# Mutating a helical minibinder against an archaeal dUTPase

A tryptophan lay on one strand of the target site, in company with another tryptophan, tyrosines, a proline and several charged side chains. The target was the probable deoxyuridine 5'-triphosphate nucleotidohydrolase of Archaeoglobus fulgidus, and the binder was a 66-residue minibinder. All structures and changes in binding described here were predicted, and none was measured.

Target sequence: MAVLSGDEIRKLIQKEGLIRDYVDLETQIQPNGFDCTLRSVYRLRGCGRVDFDNSRRELPELEEVEFRDWVYLPKGVYRAKLNEVVRLGNDIMAIARPRSTLIRCGANVLTAVWDAGYEGRSEVSIVVHNDYGIWLSRNARIIQLVFIRLSSPTKGYEGVYKGENIDS

Starting binder: GNLTPIEKIEKGIAELKRMAEEEGNPEAAEWKEMYEHALENAKALEYSDSSLQHIVKSVQWIIARL

Modelled complex:
Amino acid sequence: MAVLSGDEIRKLIQKEGLIRDYVDLETQIQPNGFDCTLRSVYRLRGCGRVDFDNSRRELPELEEVEFRDWVYLPKGVYRAKLNEVVRLGNDIMAIARPRSTLIRCGANVLTAVWDAGYEGRSEVSIVVHNDYGIWLSRNARIIQLVFIRLSSPTKGYEGVYKGENIDS
Amino acid sequence: GNLTPIEKIEKGIAELKRMAEEEGNPEAAEWKEMYEHALENAKALEYSDSSLQHIVKSVQWIIARL
């Protein structure tokens, strides 16, 4: 059994804190995944730099687009924080896909892989392709996480993003 | 055209207000408030002309459908 069912995800939430800071557990649980929700959105300011060993890595600055209930995003590329904090043991990883509603609205949500051992409030990229833009609500469900059990445990994630955004 | 993108957005918001008040359209009232906030963000964050034009297209599309 490689992919966790909704029931397995629910049990891991209750017993091990797999996911916290969700809005409504029963709405967000899916048959084979968990829907994560929009907390905050940022425009990118500045150039990035990516190298092999991260010794020269530079990230653009973030400019928050503040909103109460609804935010309009014109066509463009944004970073976003999710509400949910994910805590993976050394035997579970995750991947994600945008909810189909965003795709149908002409938007994509791009993610990295969640490595086993990771804990944090994750960031994603929202790419709005639609020339009319998109309206997103606070707590809109934008991605679905799919949890995959490793065939054997690993030593766990120790990268720079471990513990990211937990208190923000 | 002679109107700036901001002026076009303001014109769209004014039309939504007219539809809400004169035609009694509650959906137009909701959209008016949403686009007022979008324009406020656009000014505060100094959105590019390109981004402003997307807002113009968006509000014009909504108005045409109401």

The binder met the target through helix 2, helix 3 and the loop between them. Helix 2 ran from target Trp135 toward target Arg43, while helix 3 lay against target Tyr72, Pro74 and Tyr132. Every mutation was in the binder, and each variant was built on the running best and compared with it.

## Helix 2, helix 3 and the turn between them

Variant 1 was Asn41Met/Asp49Glu/Ile55Met. Binder Asn41 had hydrogen bonded to the backbone of target Glu66, Ile55 had rested on target Tyr72, and Asp49 had made no lasting contact. The set was predicted to strengthen binding slightly and became the running best. Met41 exchanged the hydrogen bond for packing against target Val65 and Glu66, while Met55 stayed on target Tyr72 and added a backbone hydrogen bond to it. Either flexible methionine may have improved the fit.

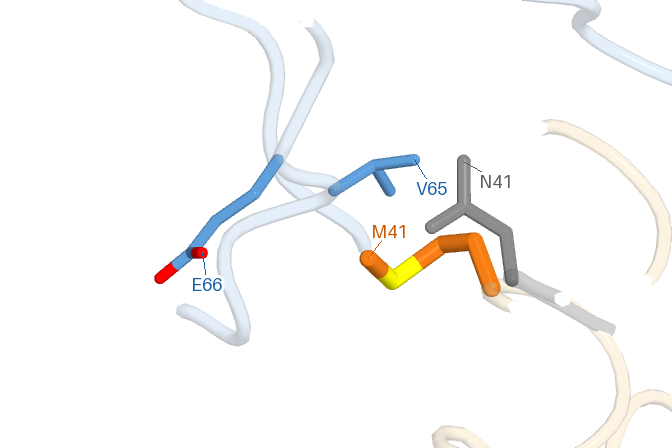
Asn41Met beside target Val65 and Glu66, with the old side chain in gray, the new one in orange and target residues in blue. Here and below, any dashes link polar atoms that lie close in one sampled model; the text goes by what most predictions agree on, which may be fewer bonds.

Variant 2, Met41Gln/Tyr47Asp/His54Asn, changed the methionine on target Val65 and Glu66, the loop tyrosine on target Arg43 and Pro74, and a helix 3 histidine. That histidine had touched target Pro74, Lys75 and Asp131, with its backbone bonded to target Tyr72. The modelled interaction got weaker. Asp47 formed a salt bridge with target Arg43, and Gln41 and Asn54 hydrogen bonded to the target backbone. Polar groups must shed water to pair up, so these bonds may not have repaid the lost packing.

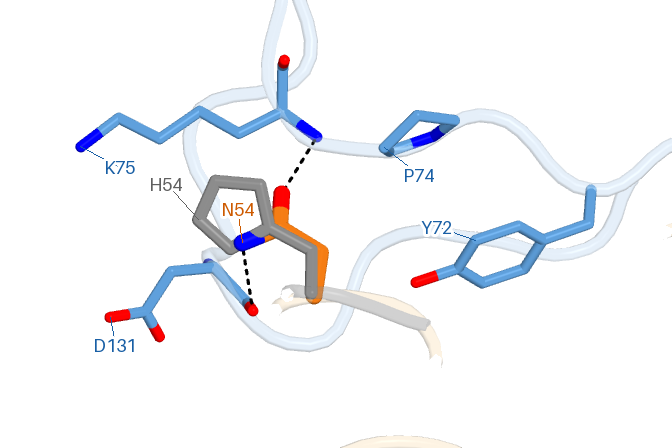
His54Asn with target Tyr72, Pro74, Lys75 and Asp131.

Variant 3 was Leu45Trp/Ser51Phe. Binder Leu45 had nestled against target Arg43, Glu63 and Val65, bonding to the arginine through its backbone, and Ser51 had touched target Pro74. This variant was predicted to bind far worse. It could not be placed reliably on the target, so crowding by the larger rings was only a plausible guess.

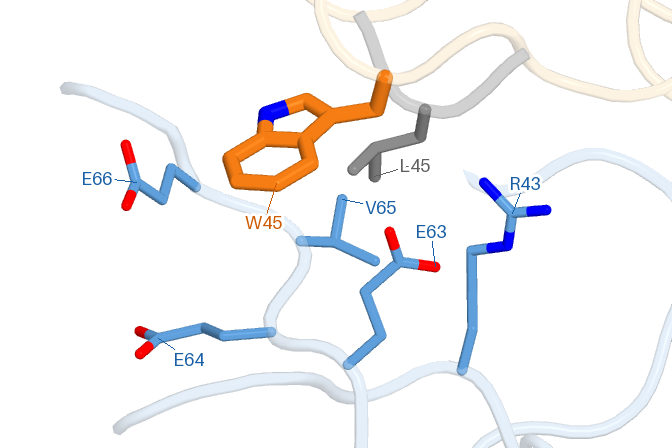
Leu45Trp with target Arg43 and the stretch from Glu63 to Glu66.

Variant 4, Ser51Trp/His54Gln/Lys57Met, altered helix 3. Binder Ser51 and His54 had shared target Pro74, while Lys57 had formed a salt bridge with target Asp131 and leaned on target Tyr132. The mutations were predicted to impair binding severely, and no dependable arrangement emerged. Methionine could not have kept the salt bridge, but the added bulk or the missing histidine could have mattered as much.

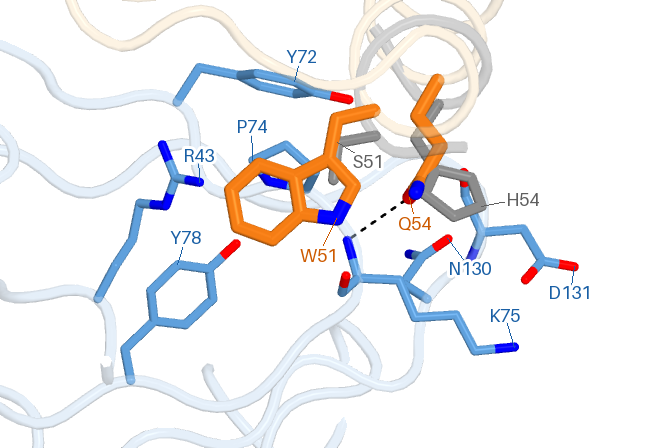
Ser51Trp/His54Gln near target Arg43, Tyr72, Pro74, Lys75 and Asp131.

Variant 5 was Asn2Arg/His37Phe/Ser51Asp. Binder Asn2 had no regular partner, His37 had lain against target Arg68, and Ser51 against target Pro74. Slightly superior by the score, this became the running best. Phe37 covered target Phe67 as well as Arg68, and Asp51 kept the proline contact while forming a salt bridge with target Arg43. Arg2 made no steady contact, and binder His54 stopped packing against target Asp131. The aromatic pairing and the new charge pair were both reasonable sources of the gain.

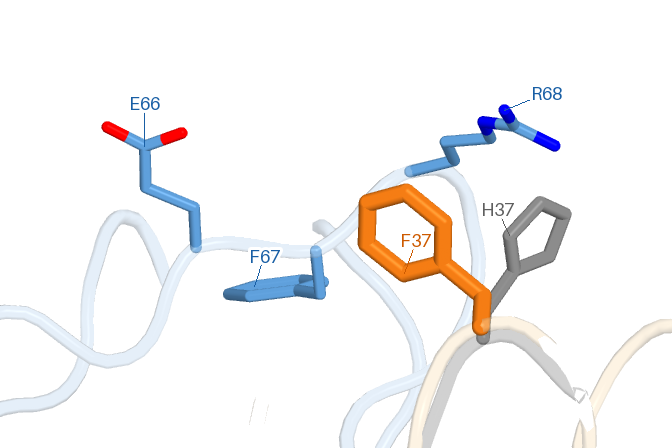
His37Phe beside target Glu66, Phe67 and Arg68.

## The target loops around Glu66 and Pro74

In variant 6, Met41Asn/Ser50Ala, the methionine had been touching target Glu66 and the serine had no stable contact. Predicted binding was essentially unchanged, and variant 5 stayed the running best. Asn41 recovered its hydrogen bond to the backbone of target Glu66, while Ala50 found no partner. Here, packing and hydrogen bonding at position 41 seemed roughly interchangeable.

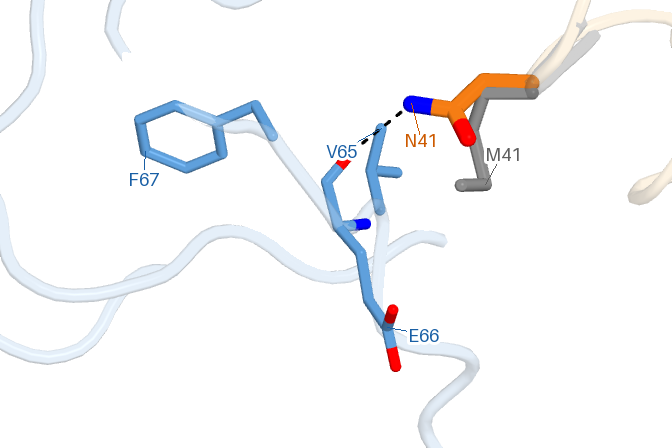
Met41Asn beside target Val65, Glu66 and Phe67.

Variant 7, Asp51Gln/His54Glu/Trp61Met, replaced the partner of target Arg43, the histidine on target Pro74 and Lys75, and the tryptophan on target Tyr132. The modelled interaction became much weaker. All the new side chains still touched the target, but the salt bridges to target Arg43 and Asp131 vanished, as did the hydrogen bond from binder Tyr35 to target Trp135. Glu54 sat against target Asp131, so charge repulsion may have contributed.

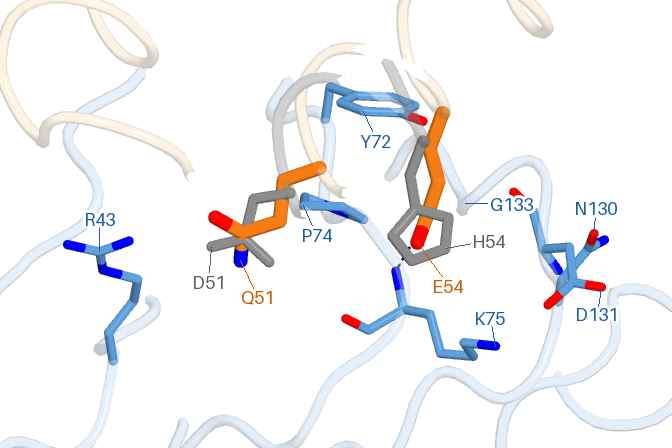
Asp51Gln/His54Glu with target Arg43, Tyr72, Pro74, Lys75 and Asp131.

Variant 8 was Met34Ile/Tyr47Trp. Binder Met34 had spanned target Trp70 and Trp135, and Tyr47 had covered target Arg43 and Pro74. The pair was far inferior by the score and left the binder's position uncertain. Branched isoleucine might have lacked methionine's reach, or the larger ring might have fitted poorly at the loop.

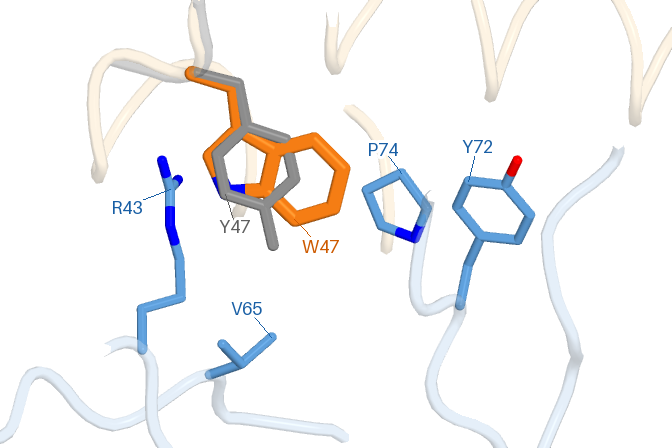
Tyr47Trp among target Arg43, Val65, Tyr72 and Pro74.

Variant 9, Met41Asn/Tyr47Phe/His54Gln, changed the methionine on target Glu66 and the tyrosine and histidine flanking target Pro74. It was predicted to weaken binding. Phe47 kept the tyrosine's packing partners, and Asn41 and Gln54 bonded to the target backbone, but binder Asp51 lost its salt bridge with target Arg43. Since Met41Asn had seemed harmless in variant 6, suspicion fell on the missing hydroxyl or histidine ring.

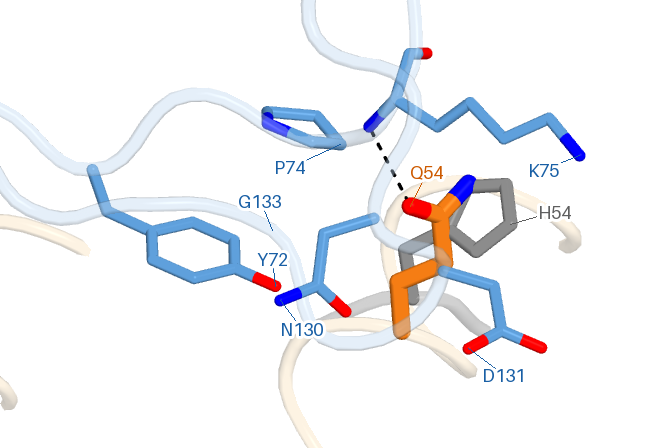
His54Gln with target Tyr72, Pro74, Lys75 and Asp131.

## The aromatic surface of target Trp135 and Tyr72

Variant 10 was Tyr35Met/Phe37Tyr/Ser58Ile. Binder Tyr35 had both packed against and hydrogen bonded to target Trp135, Phe37 had met target Phe67 and Arg68, and Ser58 had touched target Tyr72. Binding was predicted to be much worse, with no trustworthy structure to explain why. Losing the tyrosine and wedging a branched side chain beside target Tyr72 were both candidates.

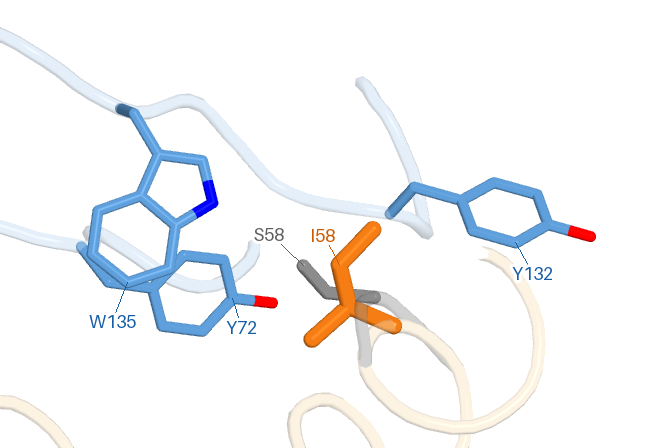
Ser58Ile near target Tyr72, Tyr132 and Trp135.

Variant 11, Tyr35His/Met41Asn, again changed the partners of target Trp135 and Glu66. It was inferior by the score. His35 still touched the tryptophan but made no hydrogen bond to it, although binder Ser58 gained one. Asn41 bonded to the target backbone as before, and Phe37 lost target Arg68. Given variant 6, the likelier cause was the shorter histidine standing in for tyrosine.

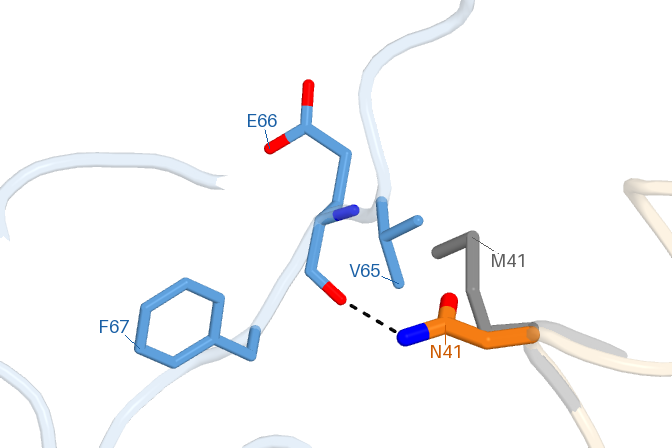
Met41Asn alongside target Val65, Glu66 and Phe67.

In variant 12, Tyr47Trp/Ser58Ala, the tyrosine had rested on target Arg43 and Pro74 and the serine on target Tyr72. The mutations were predicted to impair binding. Both positions kept their partners, and Trp47 also reached target Tyr72. However, the salt bridges from binder Asp51 and Lys57 were lost, along with Phe37's contact with target Arg68. The bigger ring may have nudged the whole binder out of register.

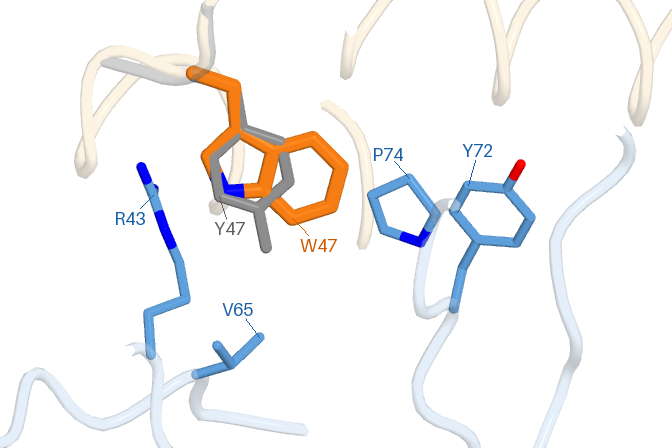
Tyr47Trp with target Arg43, Val65, Tyr72 and Pro74.

Variant 13, Met34Val/Met55Phe, replaced one methionine on target Trp70 and Trp135 and another on target Tyr72. The modelled interaction weakened sharply, and the binding geometry was unresolved. As in variant 8, a shorter, branched residue at position 34 was a suspect, although a rigid ring at position 55 could also have been responsible.

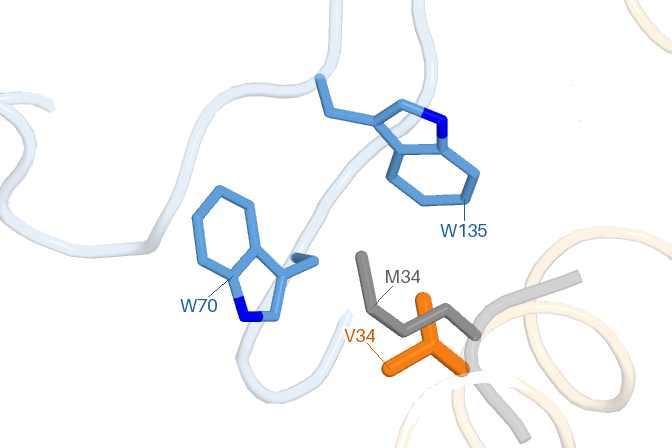
Met34Val beside target Trp70 and Trp135.

Variant 14 was Phe37Trp/Ser58Tyr/Trp61Leu. The phenylalanine had touched target Phe67 and Arg68, the serine target Tyr72, and the tryptophan target Tyr132. It was predicted to bind far worse, and its placement was too doubtful for contacts to be read. Together with variant 10, it suggested limited room at position 58, though neither isolated that mutation.

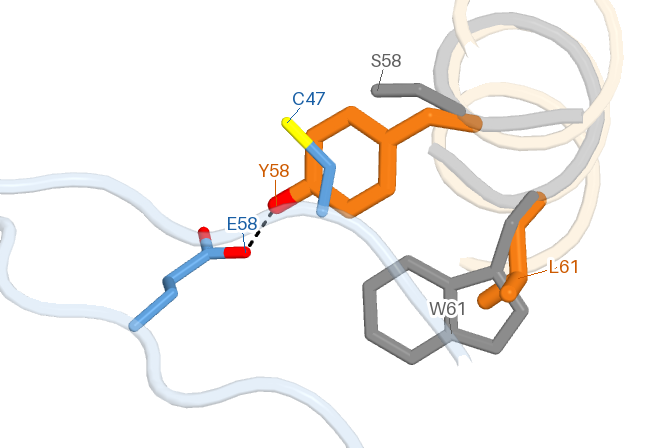
Ser58Tyr/Trp61Leu, with the old binder laid onto the new pose and target Cys47 and Glu58 drawn.

## The rim of the interface and its neighbours

Variant 15 was Trp31Leu/Ile62Thr. Binder Trp31 had leaned on target Trp135 from helix 2, while Ile62 in helix 3 had no persistent contact. The pair was predicted to improve binding and became the running best. Neither new residue touched the target steadily, so their contacts did not explain the gain. Removing the bulky indole may have let the helices settle differently.

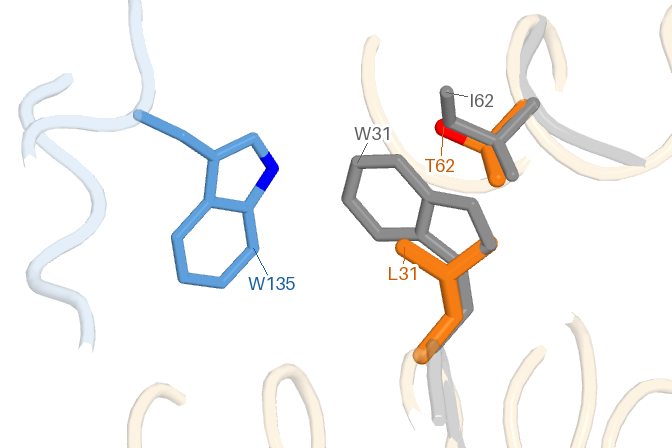
Trp31Leu/Ile62Thr with target Trp135.

In variant 16, Lys32Ala/Ser58Ala/Gln60Glu, only the serine had a regular partner, target Tyr72. The variant was about level by the score and was not carried forward. Ala58 still touched that tyrosine, and the other positions stayed out of steady contact. The serine hydroxyl therefore looked dispensable, which pointed to Tyr47Trp as the likelier problem in variant 12.

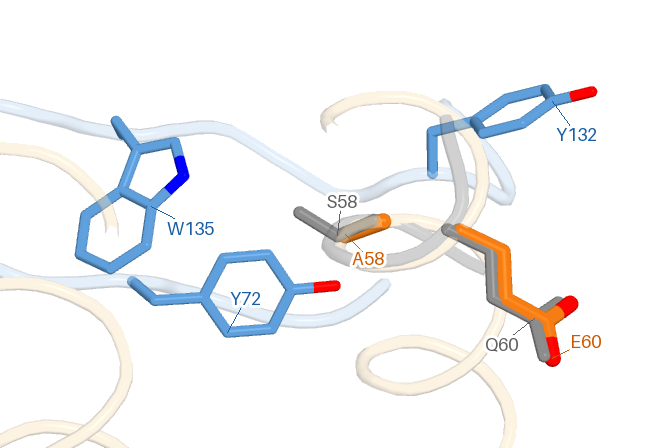
Ser58Ala/Gln60Glu with target Tyr72, Tyr132 and Trp135.

Variant 17 was Met41Phe/Tyr47Phe/Asp51Trp. Binder Met41 had lain along target Val65 and Glu66, while Tyr47 and Asp51 had both engaged target Arg43 and Pro74. The set was predicted to weaken binding greatly and yielded no credible complex. Tryptophan could not have supplied the salt bridge and, as in variants 3 and 4, a large ring at position 51 may not have fitted.

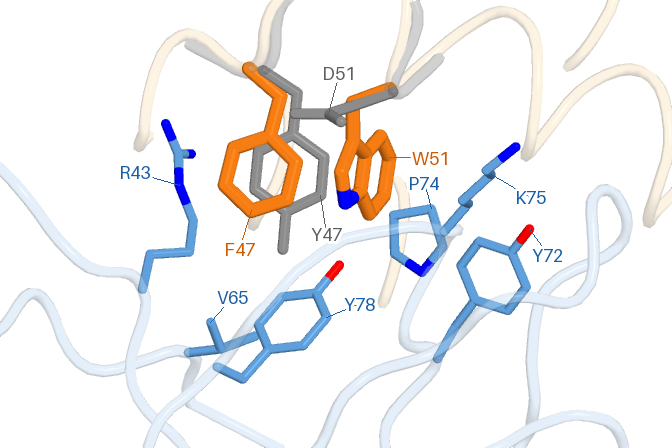
Tyr47Phe/Asp51Trp near target Arg43, Val65, Tyr72 and Pro74.

## The interface as a whole

The best design overall was variant 15, which was predicted to bind far better than the start. It carried Asn2Arg/Trp31Leu/His37Phe/Asn41Met/Asp49Glu/Ser51Asp/Ile55Met/Ile62Thr.

Final binder: GRLTPIEKIEKGIAELKRMAEEEGNPEAAELKEMYEFALEMAKALEYSESDLQHMVKSVQWTIARL

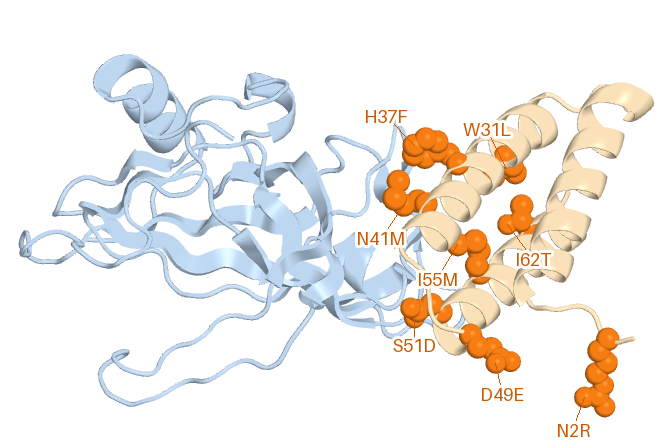
The final complex, with the target in pale blue, the binder in pale orange and side chains that differ from the start as orange spheres.

On helix 2, the predictions favored a largely nonpolar face: flexible Met34 across target Trp70 and Trp135, hydrogen-bonding Tyr35 and small Ala38 against target Trp135, aromatic Phe37 on target Phe67 and Arg68, and aliphatic Leu45 by target Glu63 and Val65. Binder position 41 accepted methionine or asparagine, and position 31 did not need tryptophan.

On the loop and helix 3, they favored Tyr47 and His54 around target Pro74, Met55 and a small residue at position 58 on target Tyr72, and Trp61 on target Tyr132. Complementary charges completed the fit, with binder Asp51 facing target Arg43 and binder Lys57 facing target Asp131.

The predictions disfavored variants with added bulk at binder positions 45, 47, 51, 55 or 58, a branched residue at 34, or a replacement for Tyr35, Tyr47, His54 or Trp61. Those mutations always came in combinations, so each individual warning remained an inference. New local contacts were generally a poor trade when the salt bridges to target Arg43 or Asp131 were lost along the way.